A phenylalanine, flanked by two others and bordered by charged side chains, sits in a largely helical patch on a BTB/POZ domain-containing protein from Rhynchospora pubera. That patch is the site for an 88-residue minibinder. Every structure and binding verdict here is computed, not measured.

Target: MSSNILYQDLLVAANRYQLEGLKTLCEERLRRTISVDTVVSLLIVAGQHNWDYLKEECFEFIADRNNFEVAFRSEFDHLIRSYPSLMGELRQKVLSAN

Starting binder: MSRAQRLILLVVMSPEVEELSRVYTRLWDAATPEERRQLKAAGNGLFVELSAIIHRRVAAGETDGEITKAGTDHTQAFIAEIERRYGR

Initially, the binder's first helix lies against target F68, its second against target I80 and R81, and its third against the stretch from target F68 to D77. Each candidate mutates the best binder so far, the incumbent, and is compared with it.

What's the likely effect of P15E/I54V?

Prediction: a gain in binding, making this the incumbent. Neither position, in a loop and helix 3 respectively, touches the target steadily before or after. Binder S51 even loses its hydrogen bond to target E69, so the contacts don't explain the gain.

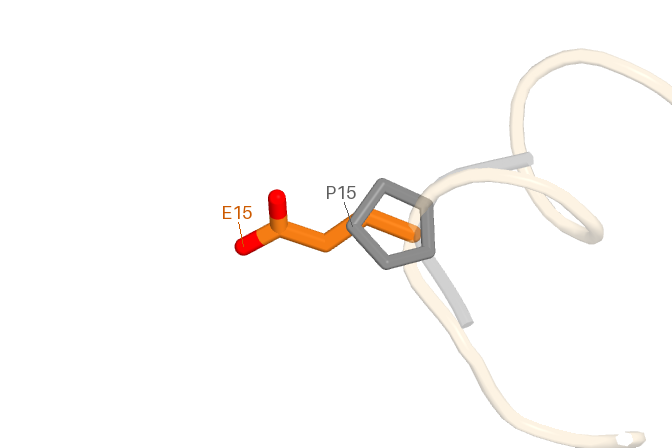
P15E, with no target residue close enough to draw; close-ups show old side chains in gray, new ones in orange and target residues in blue. These views use one predicted model apiece and draw its polar contacts as dashes; some don't hold up in repeat predictions, and the text doesn't count them.

Is L50N better, worse or the same for binding?

Prediction: better, and it is kept. Neither side chain at this helix 3 position makes steady target contact. Binder V17 picks up target M87 while binder V48 eases away from target R73, suggesting an indirect effect.

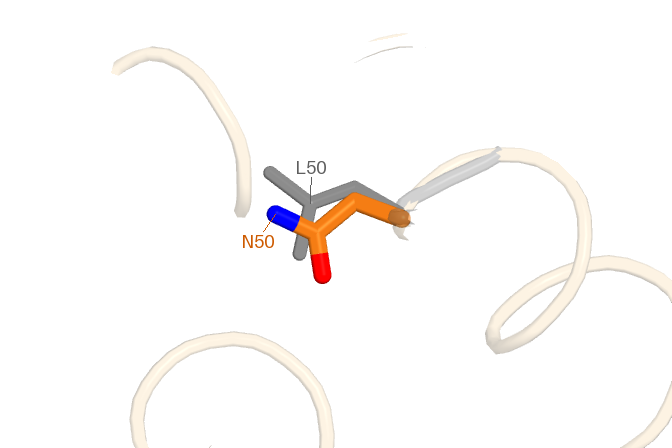
L50N, with no target residue nearby.

Does G43H improve affinity?

Prediction: no, affinity drops sharply, and no reliable pose emerges. The glycine in helix 3 only grazes target F76, D77 and I80. There is probably no room for a ring where the helices approach so closely.

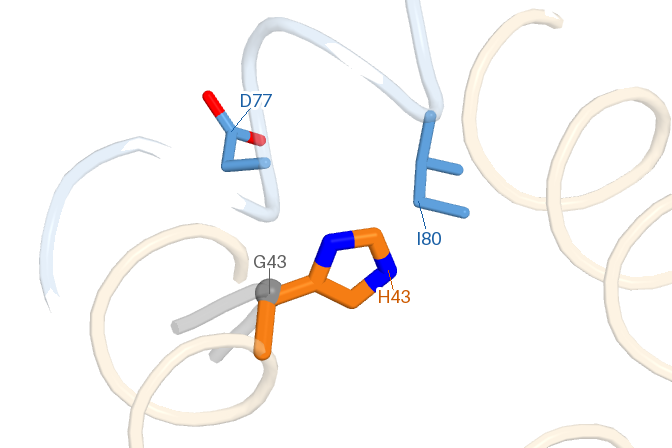
G43H beside target D77 and I80.

Is T25L/L46D affinity-enhancing, reducing or neutral?

Prediction: strongly affinity-reducing, with no convincing pose. Binder T25 brushes target I80 and R81, and binder L46 brushes target F76. A charge near that ring could be costly, as could extra bulk at 25, but the two cannot be separated.

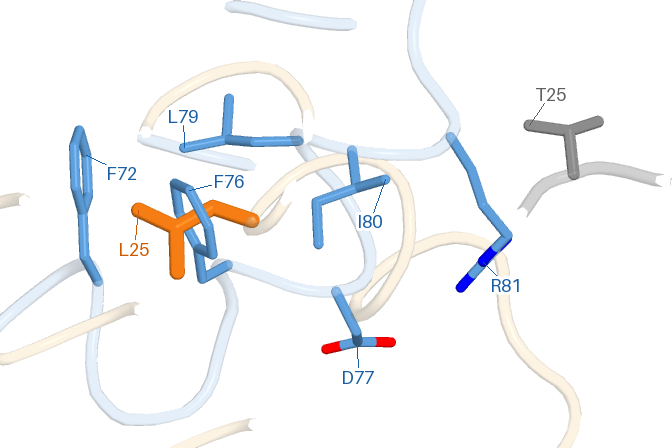
T25L laid onto the earlier pose, with target F76, I80 and R81.

Is Q5Y/R6K/V48A an upgrade?

Prediction: no, a downgrade. In helix 1, the tyrosine gives up glutamine's hydrogen bond to target E69 and bonds to the backbone of target I62 and A63 instead. The lysine loses arginine's packing on target N98, and the alanine loses a faint touch on target R73. Any of these could contribute.

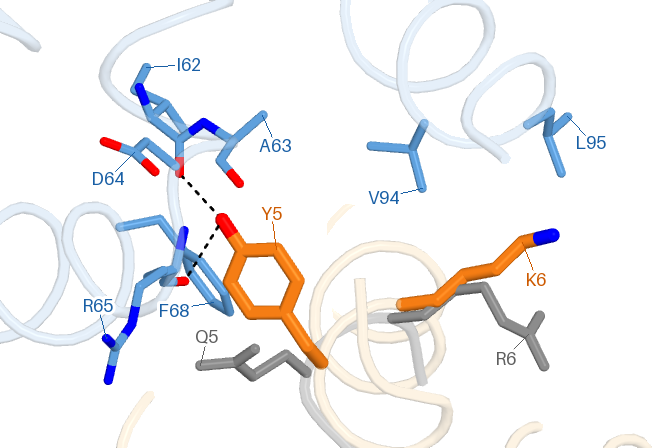
Q5Y and R6K with target I62, A63, F68, V94 and L95.

What is L9F/T25A/H74E likely to do?

Prediction: strengthen binding, and all three mutations carry forward. Binder F9 keeps leucine's contacts with target F68 and V94 and also reaches target F72 and R91, plausibly filling a hydrophobic hollow more completely. Binder A25 settles against target R81, while position 74 stays off the interface. Nearby, the backbone of binder S14 gains a hydrogen bond to target R91. The credit belongs to the set.

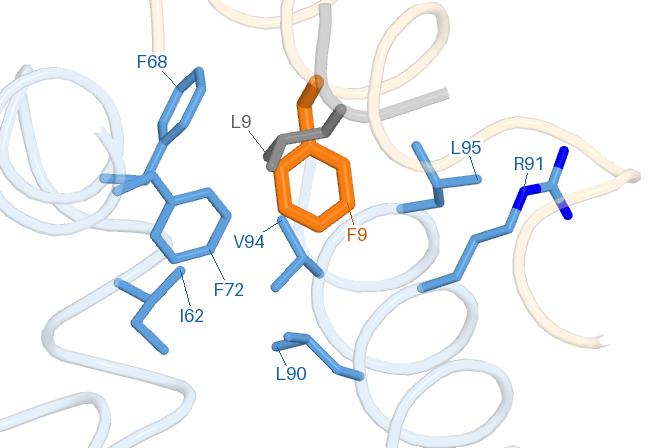
L9F among target F68, F72, R91 and V94.

Does Q5Y/F47W bind better, worse or the same?

Prediction: much worse. Binder F47, in helix 3, nestles among target F68, E69, F72, R73 and F76. Tryptophan adds a hydrogen bond to the target E69 backbone but loses target R73, and the tyrosine forfeits glutamine's bond to E69. The larger ring may fit poorly, though either mutation could be responsible.

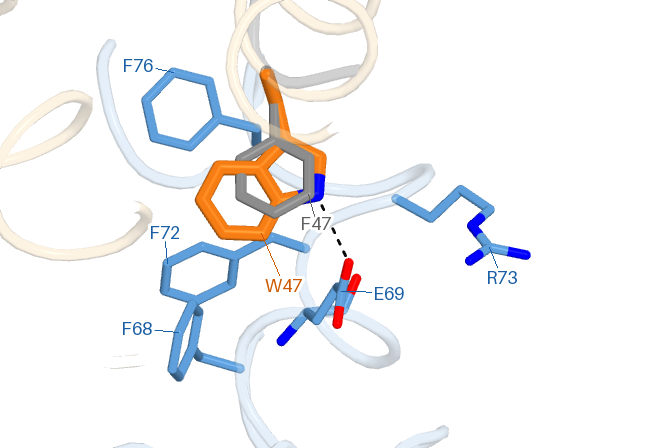
F47W with target F68, E69, F72, R73 and F76.

Does S51E raise affinity?

Prediction: no, it falls steeply. Neither residue holds a steady target contact, and binder S14 loses its bond to target R91. The contacts explain little, but this serine bonded to target E69 in the starting design, so repulsion between glutamates is possible.

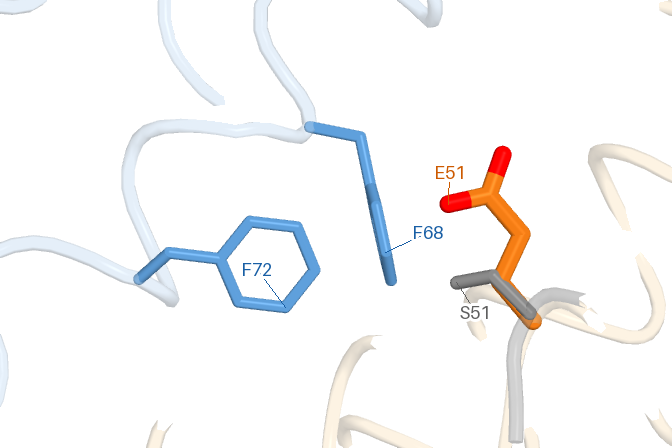
S51E near target F68 and F72, with the old binder laid onto the new pose.

Would you class S21G/A25F/K40L as enhancing, reducing or neutral for affinity?

Prediction: strongly reducing. Glycine removes the serine's hydrogen bond to the target I80 backbone and may loosen helix 2. Phenylalanine only skims target R81, where alanine packed. Leucine reaches R81 but cannot replace lysine's salt bridge with target D77. Each is a plausible cost.

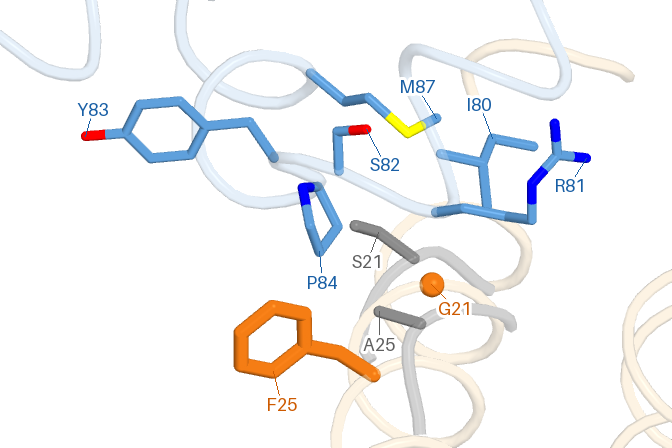
S21G and A25F beside target I80, R81, S82 and P84.

Is Q5T/F47W/H55K a step up?

Prediction: no, a long step down. Threonine keeps the packing on target N66 and F68 without bonding to target E69, tryptophan again misses target R73, and lysine loses histidine's light touch on E69. Both tryptophan candidates also change Q5, so the ring's own cost is unresolved.

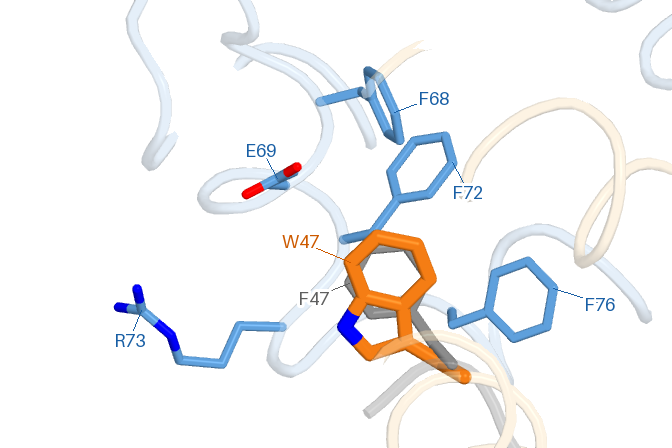
F47W among target F68, F72, R73 and F76.

What's the likely effect of F47L?

Prediction: a large loss in binding. Of phenylalanine's partners, leucine retains only target F72, and hydrogen bonds from binder Q5 to target E69 and binder N44 to target S74 disappear. Hydrophobicity alone seems insufficient here: a broad, flat ring apparently spans the site and steadies its neighbours.

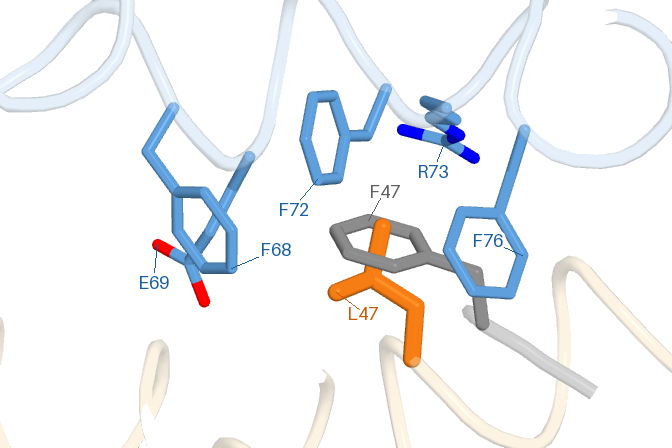
F47L facing target F68, F72 and F76.

Is L10M/E15K/R22F better, worse or level with the incumbent?

Prediction: worse. Methionine packs on target L95 as leucine did, and phenylalanine firms up a contact with target P84. However, lysine brings positive charge near target R91, and binder S14, V17 and E18 lose their holds on target R91, M87 and G88 respectively. Repulsion may be unsettling this stretch.

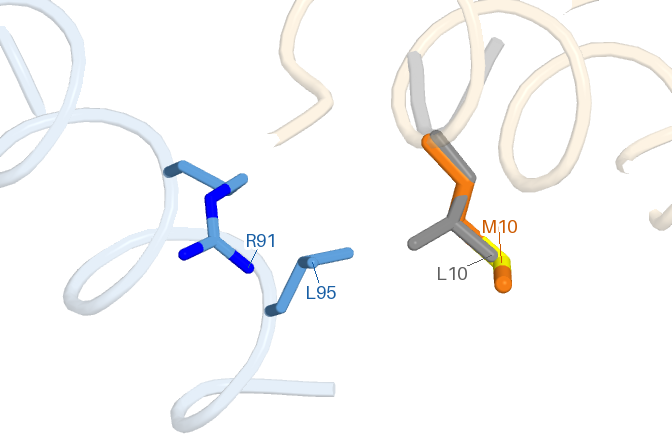
L10M beside target R91 and L95.

Does F9L/Y86F improve affinity?

Prediction: no, affinity drops. Restoring leucine at 9 surrenders target F72 and R91, while position 86, in helix 4, has no steady contact either way. This supports a role for the ring at 9, although the second mutation prevents a clean test.

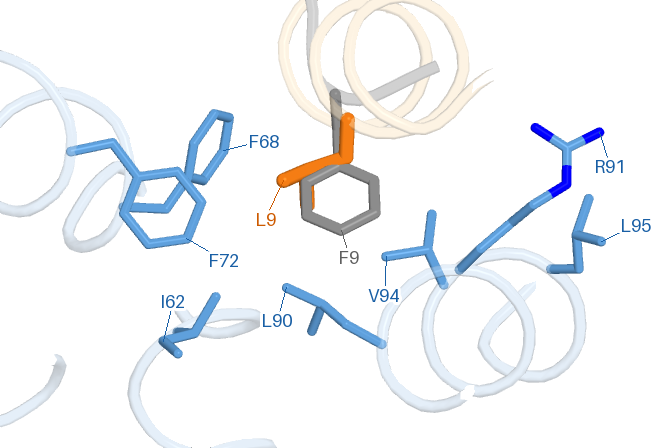
F9L with target F68, F72, R91 and V94.

Is S14Y/L46V/F47D affinity-enhancing, reducing or neutral?

Prediction: heavily affinity-reducing, leaving no trustworthy pose. Aspartate replaces the ring at 47 with a charge facing the target's phenylalanines and E69, the likeliest problem. Changing the loop serine by target R91 or the leucine by target F76 may add to it.

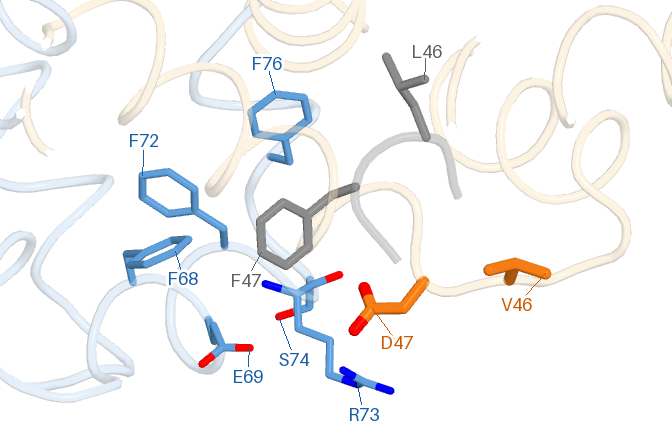
F47D and L46V laid onto the earlier pose, near target E69, F72 and F76.

Is A77R an upgrade?

Prediction: no, more of a sidegrade, and the incumbent stays. Neither alanine nor arginine at this helix 4 position engages the target, which fits the lack of real change.

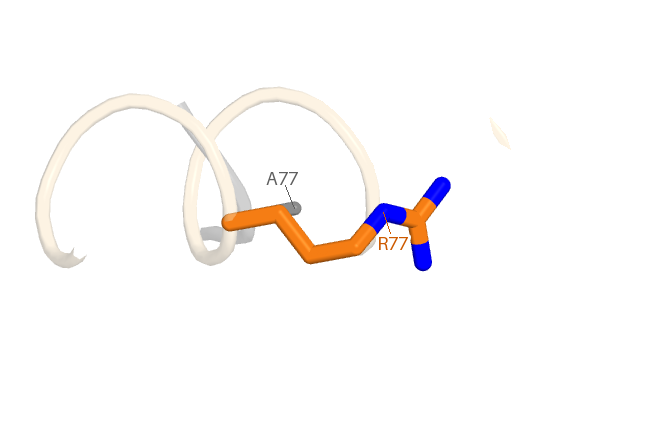
A77R, with no target residue in range.

What is M13D likely to do?

Prediction: weaken binding. The loop methionine lies against target F76, M87, L90 and R91. Aspartate forms a salt bridge with R91 but loses F76 and L90. An ion pair apparently cannot repay the lost hydrophobic packing.

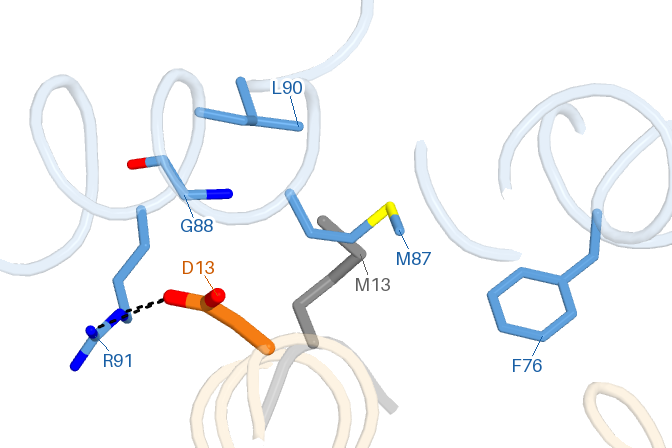
M13D among target F76, M87, L90 and R91.

Does Q5M/S21M bind better, worse or the same?

Prediction: far worse, and in a different pose. Binder M5 has no steady contact, and binder M21 lands on target L10, L19 and L22. The original side chains' hydrogen bonds to target E69 and I80 are gone, and may have helped hold the binder in place.

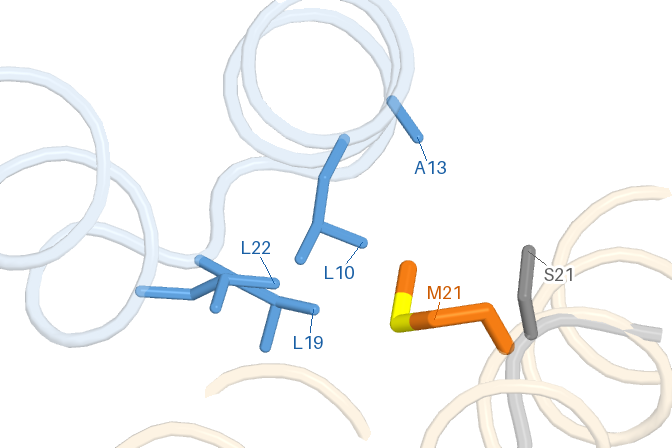
S21M near target L10, L19 and L22, with the old binder laid onto the new pose.

Does F47H improve affinity?

Prediction: no, it drops sharply. Histidine bonds to the target E69 backbone and keeps target F72 and F76, but loses target F68 and R73, while binder Q5 loses its bond to E69. A smaller, more polar ring seems a poor match for this hydrophobic cluster.

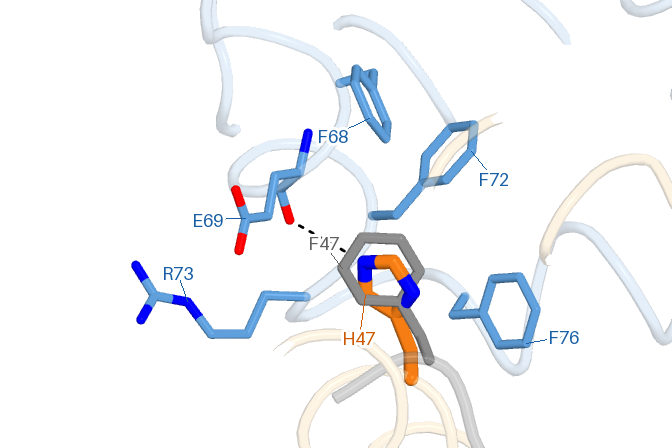
F47H with target F68, E69, F72, R73 and F76.

The best design overall carries L9F/P15E/T25A/L50N/I54V/H74E. It is predicted to bind far better than the start, with a confidently modelled interface.

Final binder: MSRAQRLIFLVVMSEEVEELSRVYARLWDAATPEERRQLKAAGNGLFVENSAIVHRRVAAGETDGEITKAGTDETQAFIAEIERRYGR

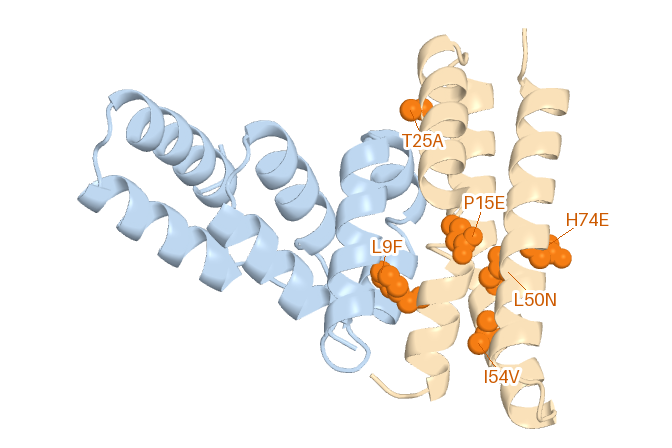
The final complex, with the target pale blue, the binder pale orange and side chains that differ from the start as orange spheres.

For this target, the predictions favor a hydrophobic centre with a polar rim. Phenylalanine at binder position 47 covers target F68, F72 and F76, and no replacement tried matches it. A second phenylalanine at 9 appears useful between target F68, F72 and V94, and methionine at 13 supplies a long nonpolar side chain for target F76, M87 and L90.

Around that centre, the favored design pairs binder Q5 with target E69, binder S21 with the target I80 backbone, and binder K40 and N44 with target D77, while binder Y24 and W28 lean on target R81. These roles rest on modelled contacts and combined mutations, since none is tested alone.

The predictions also favor keeping glycine at 43 and, more tentatively, a small residue at 25. They argue against acidic side chains at 13 and 51, and probably at 46 and 47, and against trading hydrophobic coverage for a new hydrogen bond or salt bridge. Positions without direct contact, such as 50, can matter too.